# Side-chain replacements in a minibinder against a rubrerythrin domain protein

The target was the rubrerythrin diiron-binding domain-containing protein from Syntrophobacteraceae.

Target sequence: MASAGEALADLFCKALEVKEKKAKLYEEAMASCSDAVGRETFRILFEAEKAHEKALFEMQEALKAGQDWADVCRYVPPEEDLFARLAQRVSVEKDKLPEACTDEIRALETGVQLEEASIRLFEEKARETTDPSQKAFLDRLSSEEREHRRLLQDLKFYYTDPQGWFMEKSRARLDGAGAVT

Starting binder sequence: MSKKIDYLNMSLDELLKEFEKELKKSKISKEKKKEYLEQMKEQIEIAKELEGNPTKLDEAKFIAGLFFRWVISQ

Backbone model:
Amino acid sequence: MASAGEALADLFCKALEVKEKKAKLYEEAMASCSDAVGRETFRILFEAEKAHEKALFEMQEALKAGQDWADVCRYVPPEEDLFARLAQRVSVEKDKLPEACTDEIRALETGVQLEEASIRLFEEKARETTDPSQKAFLDRLSSEEREHRRLLQDLKFYYTDPQGWFMEKSRARLDGAGAVT
Amino acid sequence: MSKKIDYLNMSLDELLKEFEKELKKSKISKEKKKEYLEQMKEQIEIAKELEGNPTKLDEAKFIAGLFFRWVISQ
Repeated sequence: MASAGEALADLFCKALEVKEKKAKLYEEAMASCSDAVGRETFRILFEAEKAHEKALFEMQEALKAGQDWADVCRYVPPEEDLFARLAQRVSVEKDKLPEACTDEIRALETGVQLEEASIRLFEEKARETTDPSQKAFLDRLSSEEREHRRLLQDLKFYYTDPQGWFMEKSRARLDGAGAVT
Repeated sequence: MSKKIDYLNMSLDELLKEFEKELKKSKISKEKKKEYLEQMKEQIEIAKELEGNPTKLDEAKFIAGLFFRWVISQ
């Protein structure tokens, strides 16, 4: 069985590998996406992955220096609705939606798969740890990855059925007037 | 003229009026124009209830702008 230090090193290695894959996917999708909505979605997700990478490196260095999890748990995920952030950044143009949003949909599907892998990794480690600070940190990370998955799935819905998407977004605000507030 | 739909800087009534104008110019069938206009009007009425929440109002305008864009792309 791996030692505690080897298990922690393995966690960081796997987490950073998954985040590197996601960052590369979102960067490539952002560069190739012909639609501003998709580009800014991928940019937001790329920025989030880079922030996660930075936080993981800083925590790893602090733990190597002998600090406790309680002292190194400094990652503070964005409290903002990612959709609200998207709404502020996108210039909507009159250009038609690409007939075959195929590349965007493919990137979105791959992104969902990678987000699900991240969620499984963090949730599995959260179940295994006996350190409450480590568990809280892993739960926060998986919660943010679930937000990323939600945005990707929502954007996929938009590209596959924009009218249906509009109706669902409008209906959700009608039904959840209190939930929206 | 600009290709951009400047939904965040429009009033809700201005956004609806611009939508009606562009819909009138489109080659969309009369039946679909009626359907799309009804859907946009419903969205605008919902958005008016959000004036006390700037973030949610901006989201509603964004959603309406994306629908607008899709409709005129038909």

All structures and effects on binding described here were predicted by computer, and none was measured.

Round 1. The replacement Ile72→Leu changed a residue in the binder's third helix that rested against the target's Lys94. As a result, predicted affinity was neither gained nor lost, and the starting design stayed. Leucine touched the same lysine, suggesting that the branching of this side chain mattered little.

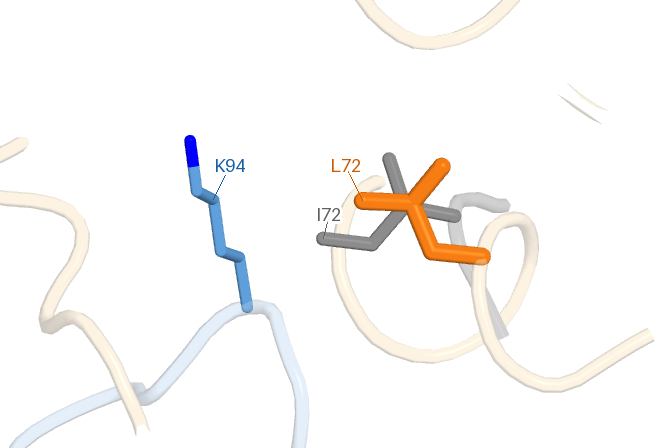
Ile72→Leu beside the target's Lys94, with the old side chain in gray, the new one in orange and target residues in blue. Throughout, dashed lines are the polar contacts of just the one model drawn; a bond that most other predictions lack is treated as absent in the text.

Round 2. Ile63→Trp enlarged a third-helix residue nestled among the target's Phe83, Trp165, Phe166 and Lys169. The variant was predicted to be affinity-lowering and was dropped. Tryptophan reached the target's Asp154, Leu155 and Tyr158 but left Phe166 and Lys169, and two hydrogen bonds elsewhere disappeared. Its bulk probably disturbed the surrounding fit.

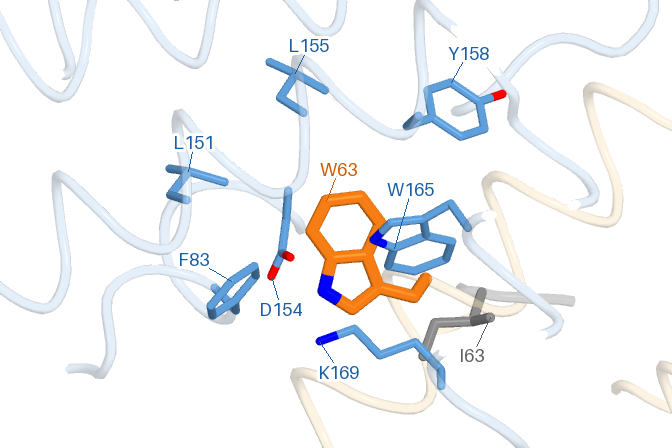
Ile63→Trp among the target's Phe83, Asp154, Leu155, Tyr158, Trp165 and Lys169.

Round 3. Ile63→Gln put a polar side chain into that same largely aromatic patch. The binder ended up with better predicted binding, making this the best design so far. Glutamine kept all four of isoleucine's partners and added a hydrogen bond to the target's Arg173, which may have supplied the advantage in this design.

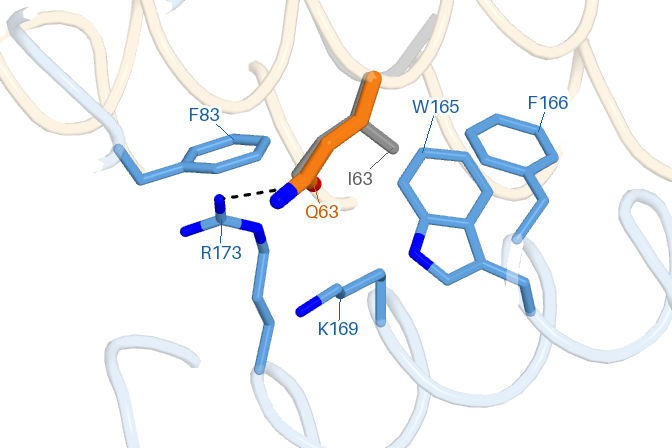
Ile63→Gln with the target's Phe83, Trp165, Phe166, Lys169 and Arg173.

Round 4. Ser73→Tyr altered the end of the third helix, where serine only grazed the target's Asp95 and Leu97. Predicted affinity was lost as a result, so serine stayed. Tyrosine lay against the target's Lys94 and Asp95, while the salt bridge from binder Glu22 to Lys94 vanished. The large ring may have displaced that lysine.

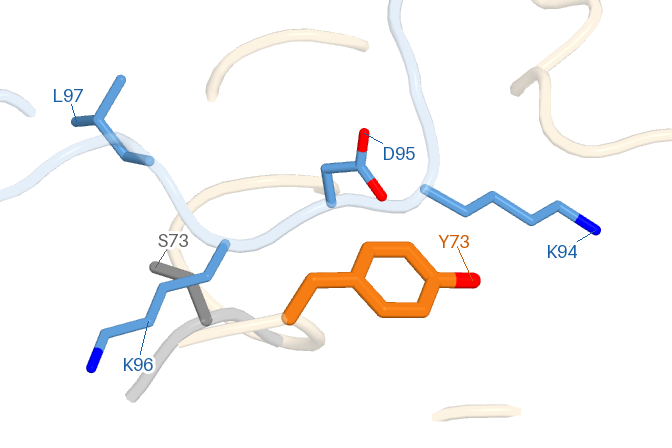
Ser73→Tyr beside the target loop from Lys94 to Leu97.

Round 5. Gln43→Phe changed a second-helix residue that touched the target's Phe166 and hydrogen-bonded to Ser170. The prediction marked this variant as affinity-enhancing, and it was carried forward. Phenylalanine gave up the hydrogen bond but contacted the target's Phe166, Lys169 and Ser170. A nonpolar ring plausibly suited the neighboring aromatic ring and the lysine's hydrocarbon stem better than an amide did.

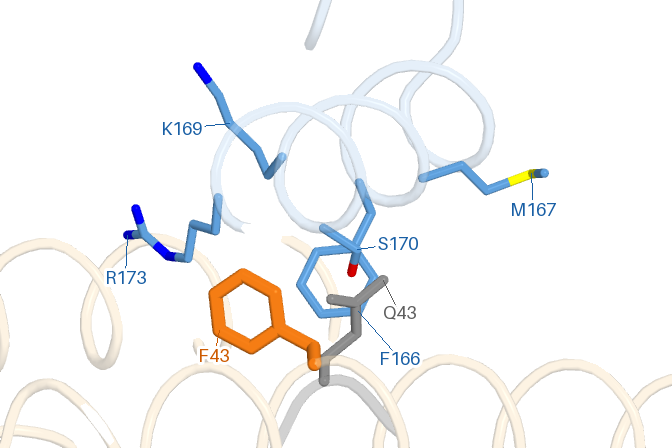
Gln43→Phe facing the target's Phe166, Lys169, Ser170 and Arg173.

Round 6. Ile72→Asp placed a negative charge where isoleucine leaned on the target's Lys94. In the model, the binder ended up binding about as well as the best design so far, and isoleucine remained. Aspartate touched Lys94 without forming a salt bridge, so simply bringing opposite charges together apparently offered little.

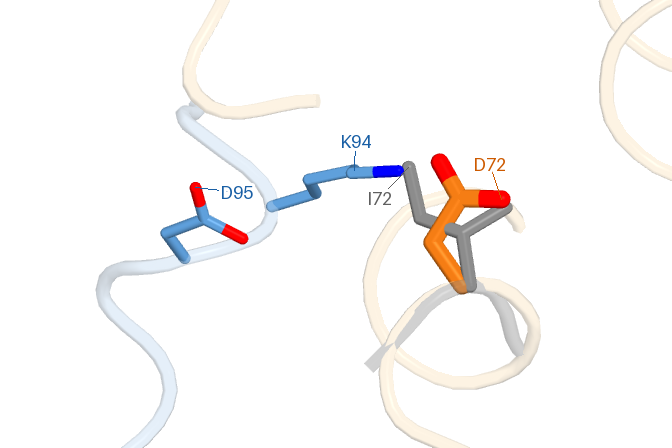
Ile72→Asp near the target's Lys94 and Asp95.

Round 7. Phe43→His exchanged the ring lying against the target's Phe166, Lys169 and Ser170 for a smaller, more polar one. As a result, a great deal of predicted affinity was lost, and phenylalanine stayed. Histidine no longer touched Phe166, and the binder's Glu35 and Gln39 lost their hydrogen bonds to the target's Gln163. Poorer packing here may have loosened the second helix's hold.

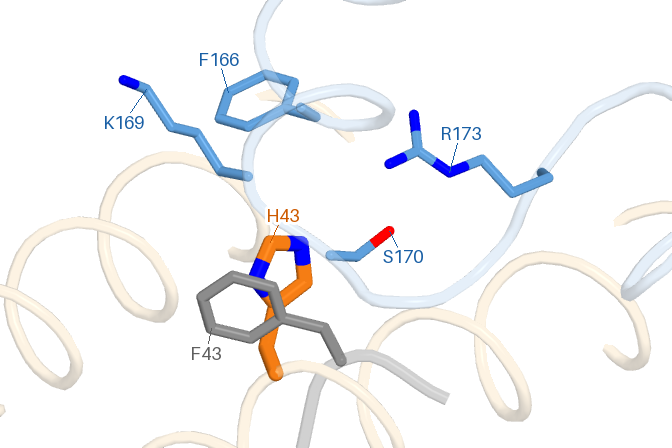
Phe43→His with the target's Phe166, Lys169, Ser170 and Arg173.

Round 8. Phe43→Trp offered the same three target residues a larger ring. This variant was computed to be affinity-preserving and was not adopted. Tryptophan kept the target's Phe166 and Ser170 as neighbors and traded Lys169 for Arg173. The position seemed to favor a mostly nonpolar ring against Phe166, with no reward for extra size.

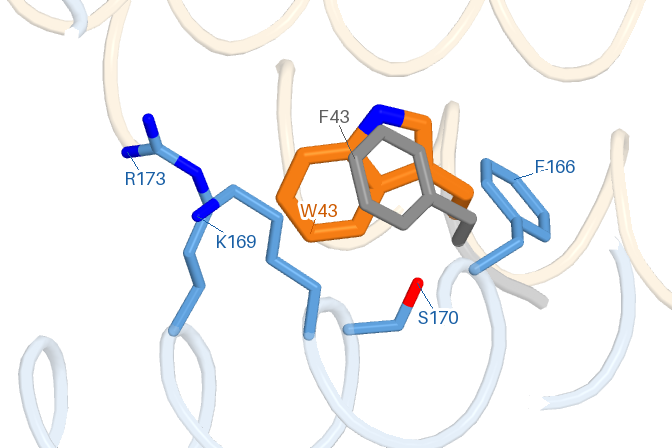
Phe43→Trp with the target's Phe166, Lys169, Ser170 and Arg173.

Round 9. Lys4→Asn shortened a residue in the binder's opening loop that hydrogen-bonded to the target's Ser91. Modelled binding ended up about where it had been, and lysine was retained. Asparagine merely brushed the target loop from Ser91 to Lys94, which suggested that the hydrogen bond was dispensable.

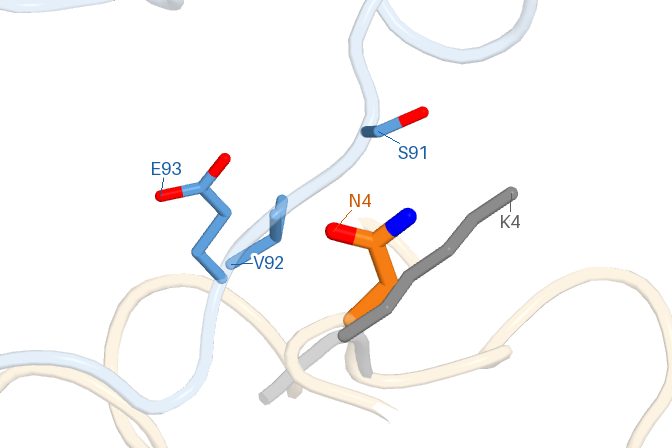
Lys4→Asn alongside the target's Ser91, Val92 and Glu93.

Round 10. Lys3→Glu reversed the charge of a loop residue whose backbone hydrogen-bonded to that of the target's Lys94. No predicted affinity was gained or lost, and the replacement was set aside. Glutamate kept the backbone bond and added packing and a salt bridge with Lys94. Competition from water may have limited the value of that charge pair.

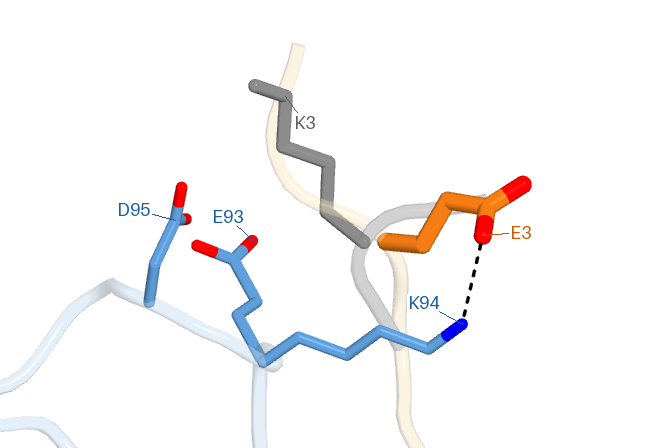
Lys3→Glu beside the target's Glu93, Lys94 and Asp95.

Round 11. Ile46→His changed a second-helix residue in contact with the target's Ser170, Arg173 and Leu174. The variant came out as affinity-preserving in the prediction, so isoleucine stayed. Histidine held only Leu174, though new contacts from the binder's third helix to the target's Phe83 and Ala84 may have compensated.

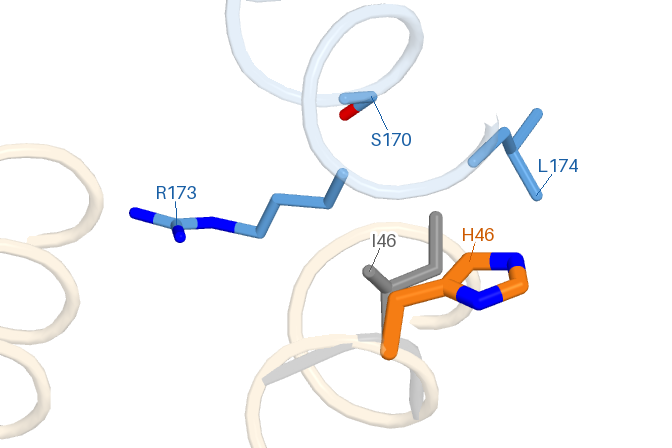
Ile46→His near the target's Ser170, Arg173 and Leu174.

Round 12. Asp58→Leu removed a charged third-helix side chain that hydrogen-bonded to the target's Gln88. The binder ended up binding better in the model and became the best design so far. Leucine settled against the target's Ala84, Ala87 and Gln88, and binder Tyr7 also gained packing with Ala87. Covering the two alanines with a nonpolar group was probably worth more than the lost hydrogen bond.

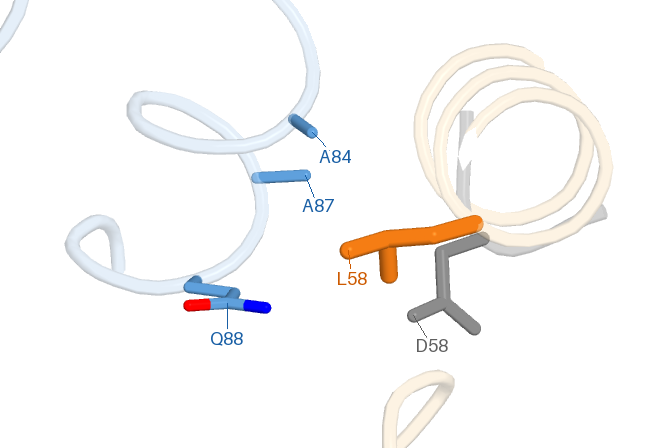
Asp58→Leu facing the target's Ala84, Ala87 and Gln88.

Round 13. Glu59→Tyr replaced a third-helix acid that touched the target's Phe83 and sat near the similarly charged Asp81. Expected affinity neither rose nor fell as a result, and glutamate remained. Tyrosine kept the Phe83 contact, removed the charge pairing and hydrogen-bonded to the target's Asp154. These contacts did not explain the lack of improvement.

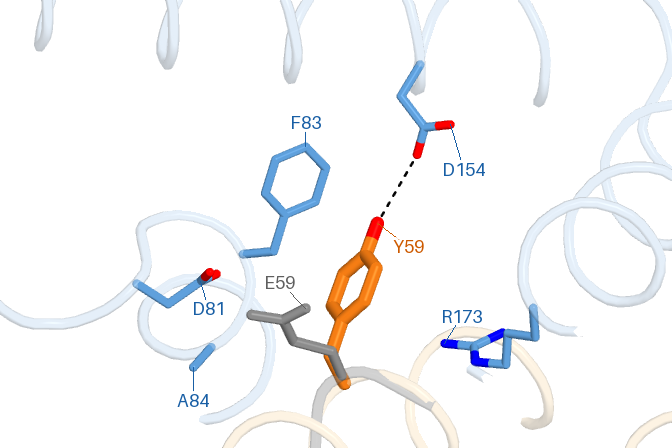
Glu59→Tyr among the target's Asp81, Phe83, Ala84 and Asp154.

Round 14. Gln63→Ile restored the starting residue where glutamine touched the target's Trp165 and Lys169 and hydrogen-bonded to Arg173. The variant was predicted to preserve affinity, so glutamine stayed. Isoleucine lost the hydrogen bond but added contacts with the target's Phe83 and Phe166. Glutamine's earlier advantage apparently depended on the rest of the binder, which now included Phe43 and Leu58.

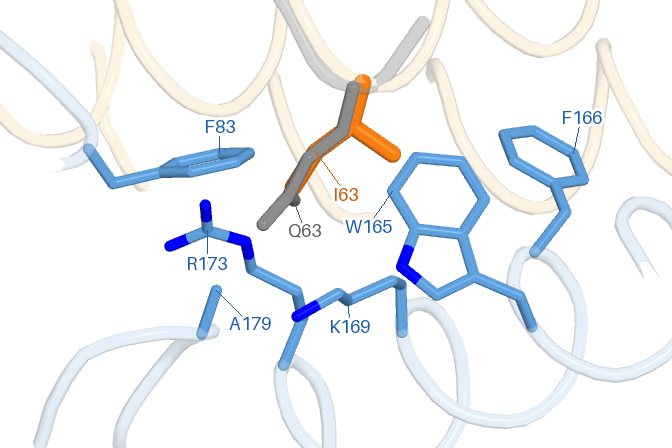
Gln63→Ile with the target's Phe83, Trp165, Phe166, Lys169 and Arg173.

Round 15. Phe62→Tyr added a hydroxyl to a third-helix ring set among the target's Leu86, Ala87, Val90 and Val92. The binder ended up with much the same predicted binding, and phenylalanine was kept. Tyrosine retained all those partners except Val92, suggesting that the shared ring did most of the work.

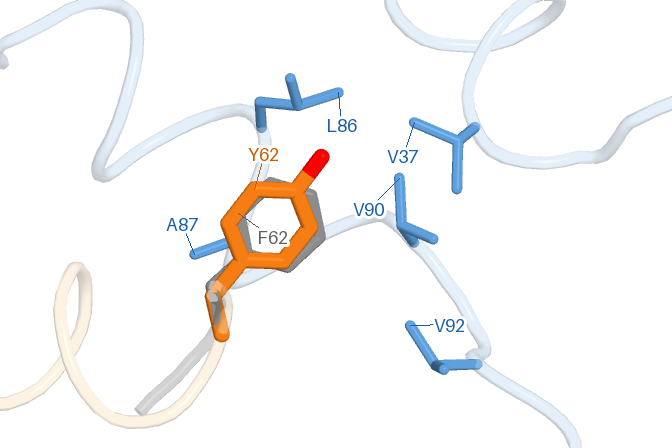
Phe62→Tyr among the target's Val37, Leu86, Ala87, Val90 and Val92.

Round 16. Glu59→Ser trimmed the acid beside the target's Phe83 and Asp81 to a small, neutral residue. This brought neither gain nor loss in computed affinity and was not carried forward. Serine still touched Phe83. With glutamate, tyrosine and serine faring alike, repulsion from Asp81 was probably minor.

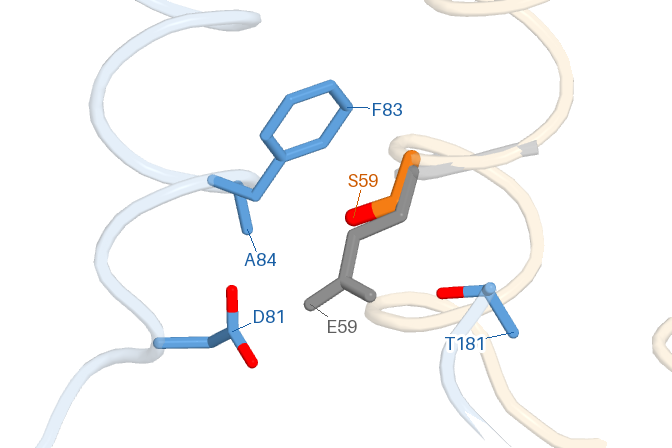
Glu59→Ser near the target's Asp81, Phe83 and Ala84.

Round 17. Glu42→Pro changed a second-helix residue that only skimmed the target's Leu174. The prediction classed it as affinity-preserving, and the best design so far stood. Proline made no lasting target contact. The position's marginal role may explain the tolerance, although proline generally strains helices.

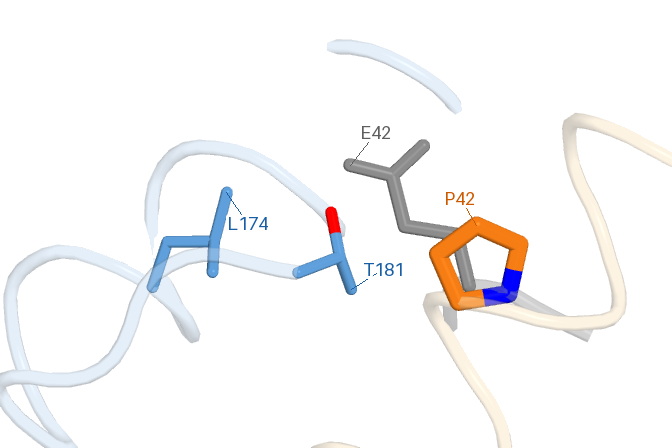
Glu42→Pro with the target's Leu174 and Thr181.

The best design overall combined Ile63→Gln, Gln43→Phe and Asp58→Leu, and was predicted to bind far better than the starting design.

Final binder sequence: MSKKIDYLNMSLDELLKEFEKELKKSKISKEKKKEYLEQMKEFIEIAKELEGNPTKLLEAKFQAGLFFRWVISQ

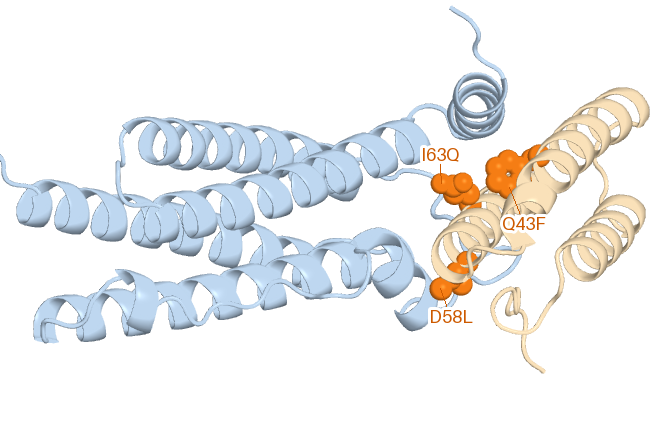
The final complex, with the target in pale blue, the binder in pale orange and side chains that differ from the start as orange spheres.

Against this target, the predictions favored a mostly nonpolar ring, phenylalanine or tryptophan, at binder position 43 beside the target's Phe166, and leucine at 58 over the target's Ala84 and Ala87. Position 63 suited a medium-sized side chain, with glutamine and isoleucine comparable once the other two replacements were present. Position 62 accepted either phenylalanine or tyrosine.

The rest of the modelled interface included backbone hydrogen bonds from binder positions 3 and 5 to the target's Lys94 and Val92. Binder Tyr7, Leu66, Phe67 and Trp70 supplied packing, Glu35 and Gln39 hydrogen-bonded to the target's Gln163, and binder Glu22 and Arg69 formed salt bridges with the target's Lys94 and Asp35. Apart from position 3, none of these was varied, so their preferences remained untested.

The predictions argued against tryptophan at 63, tyrosine at 73 and, most strongly, histidine at 43. They gave no reward for the charge changes tried at binder positions 3, 4, 42, 59 and 72, and instead favored well-sized nonpolar side chains over the target's nonpolar patches.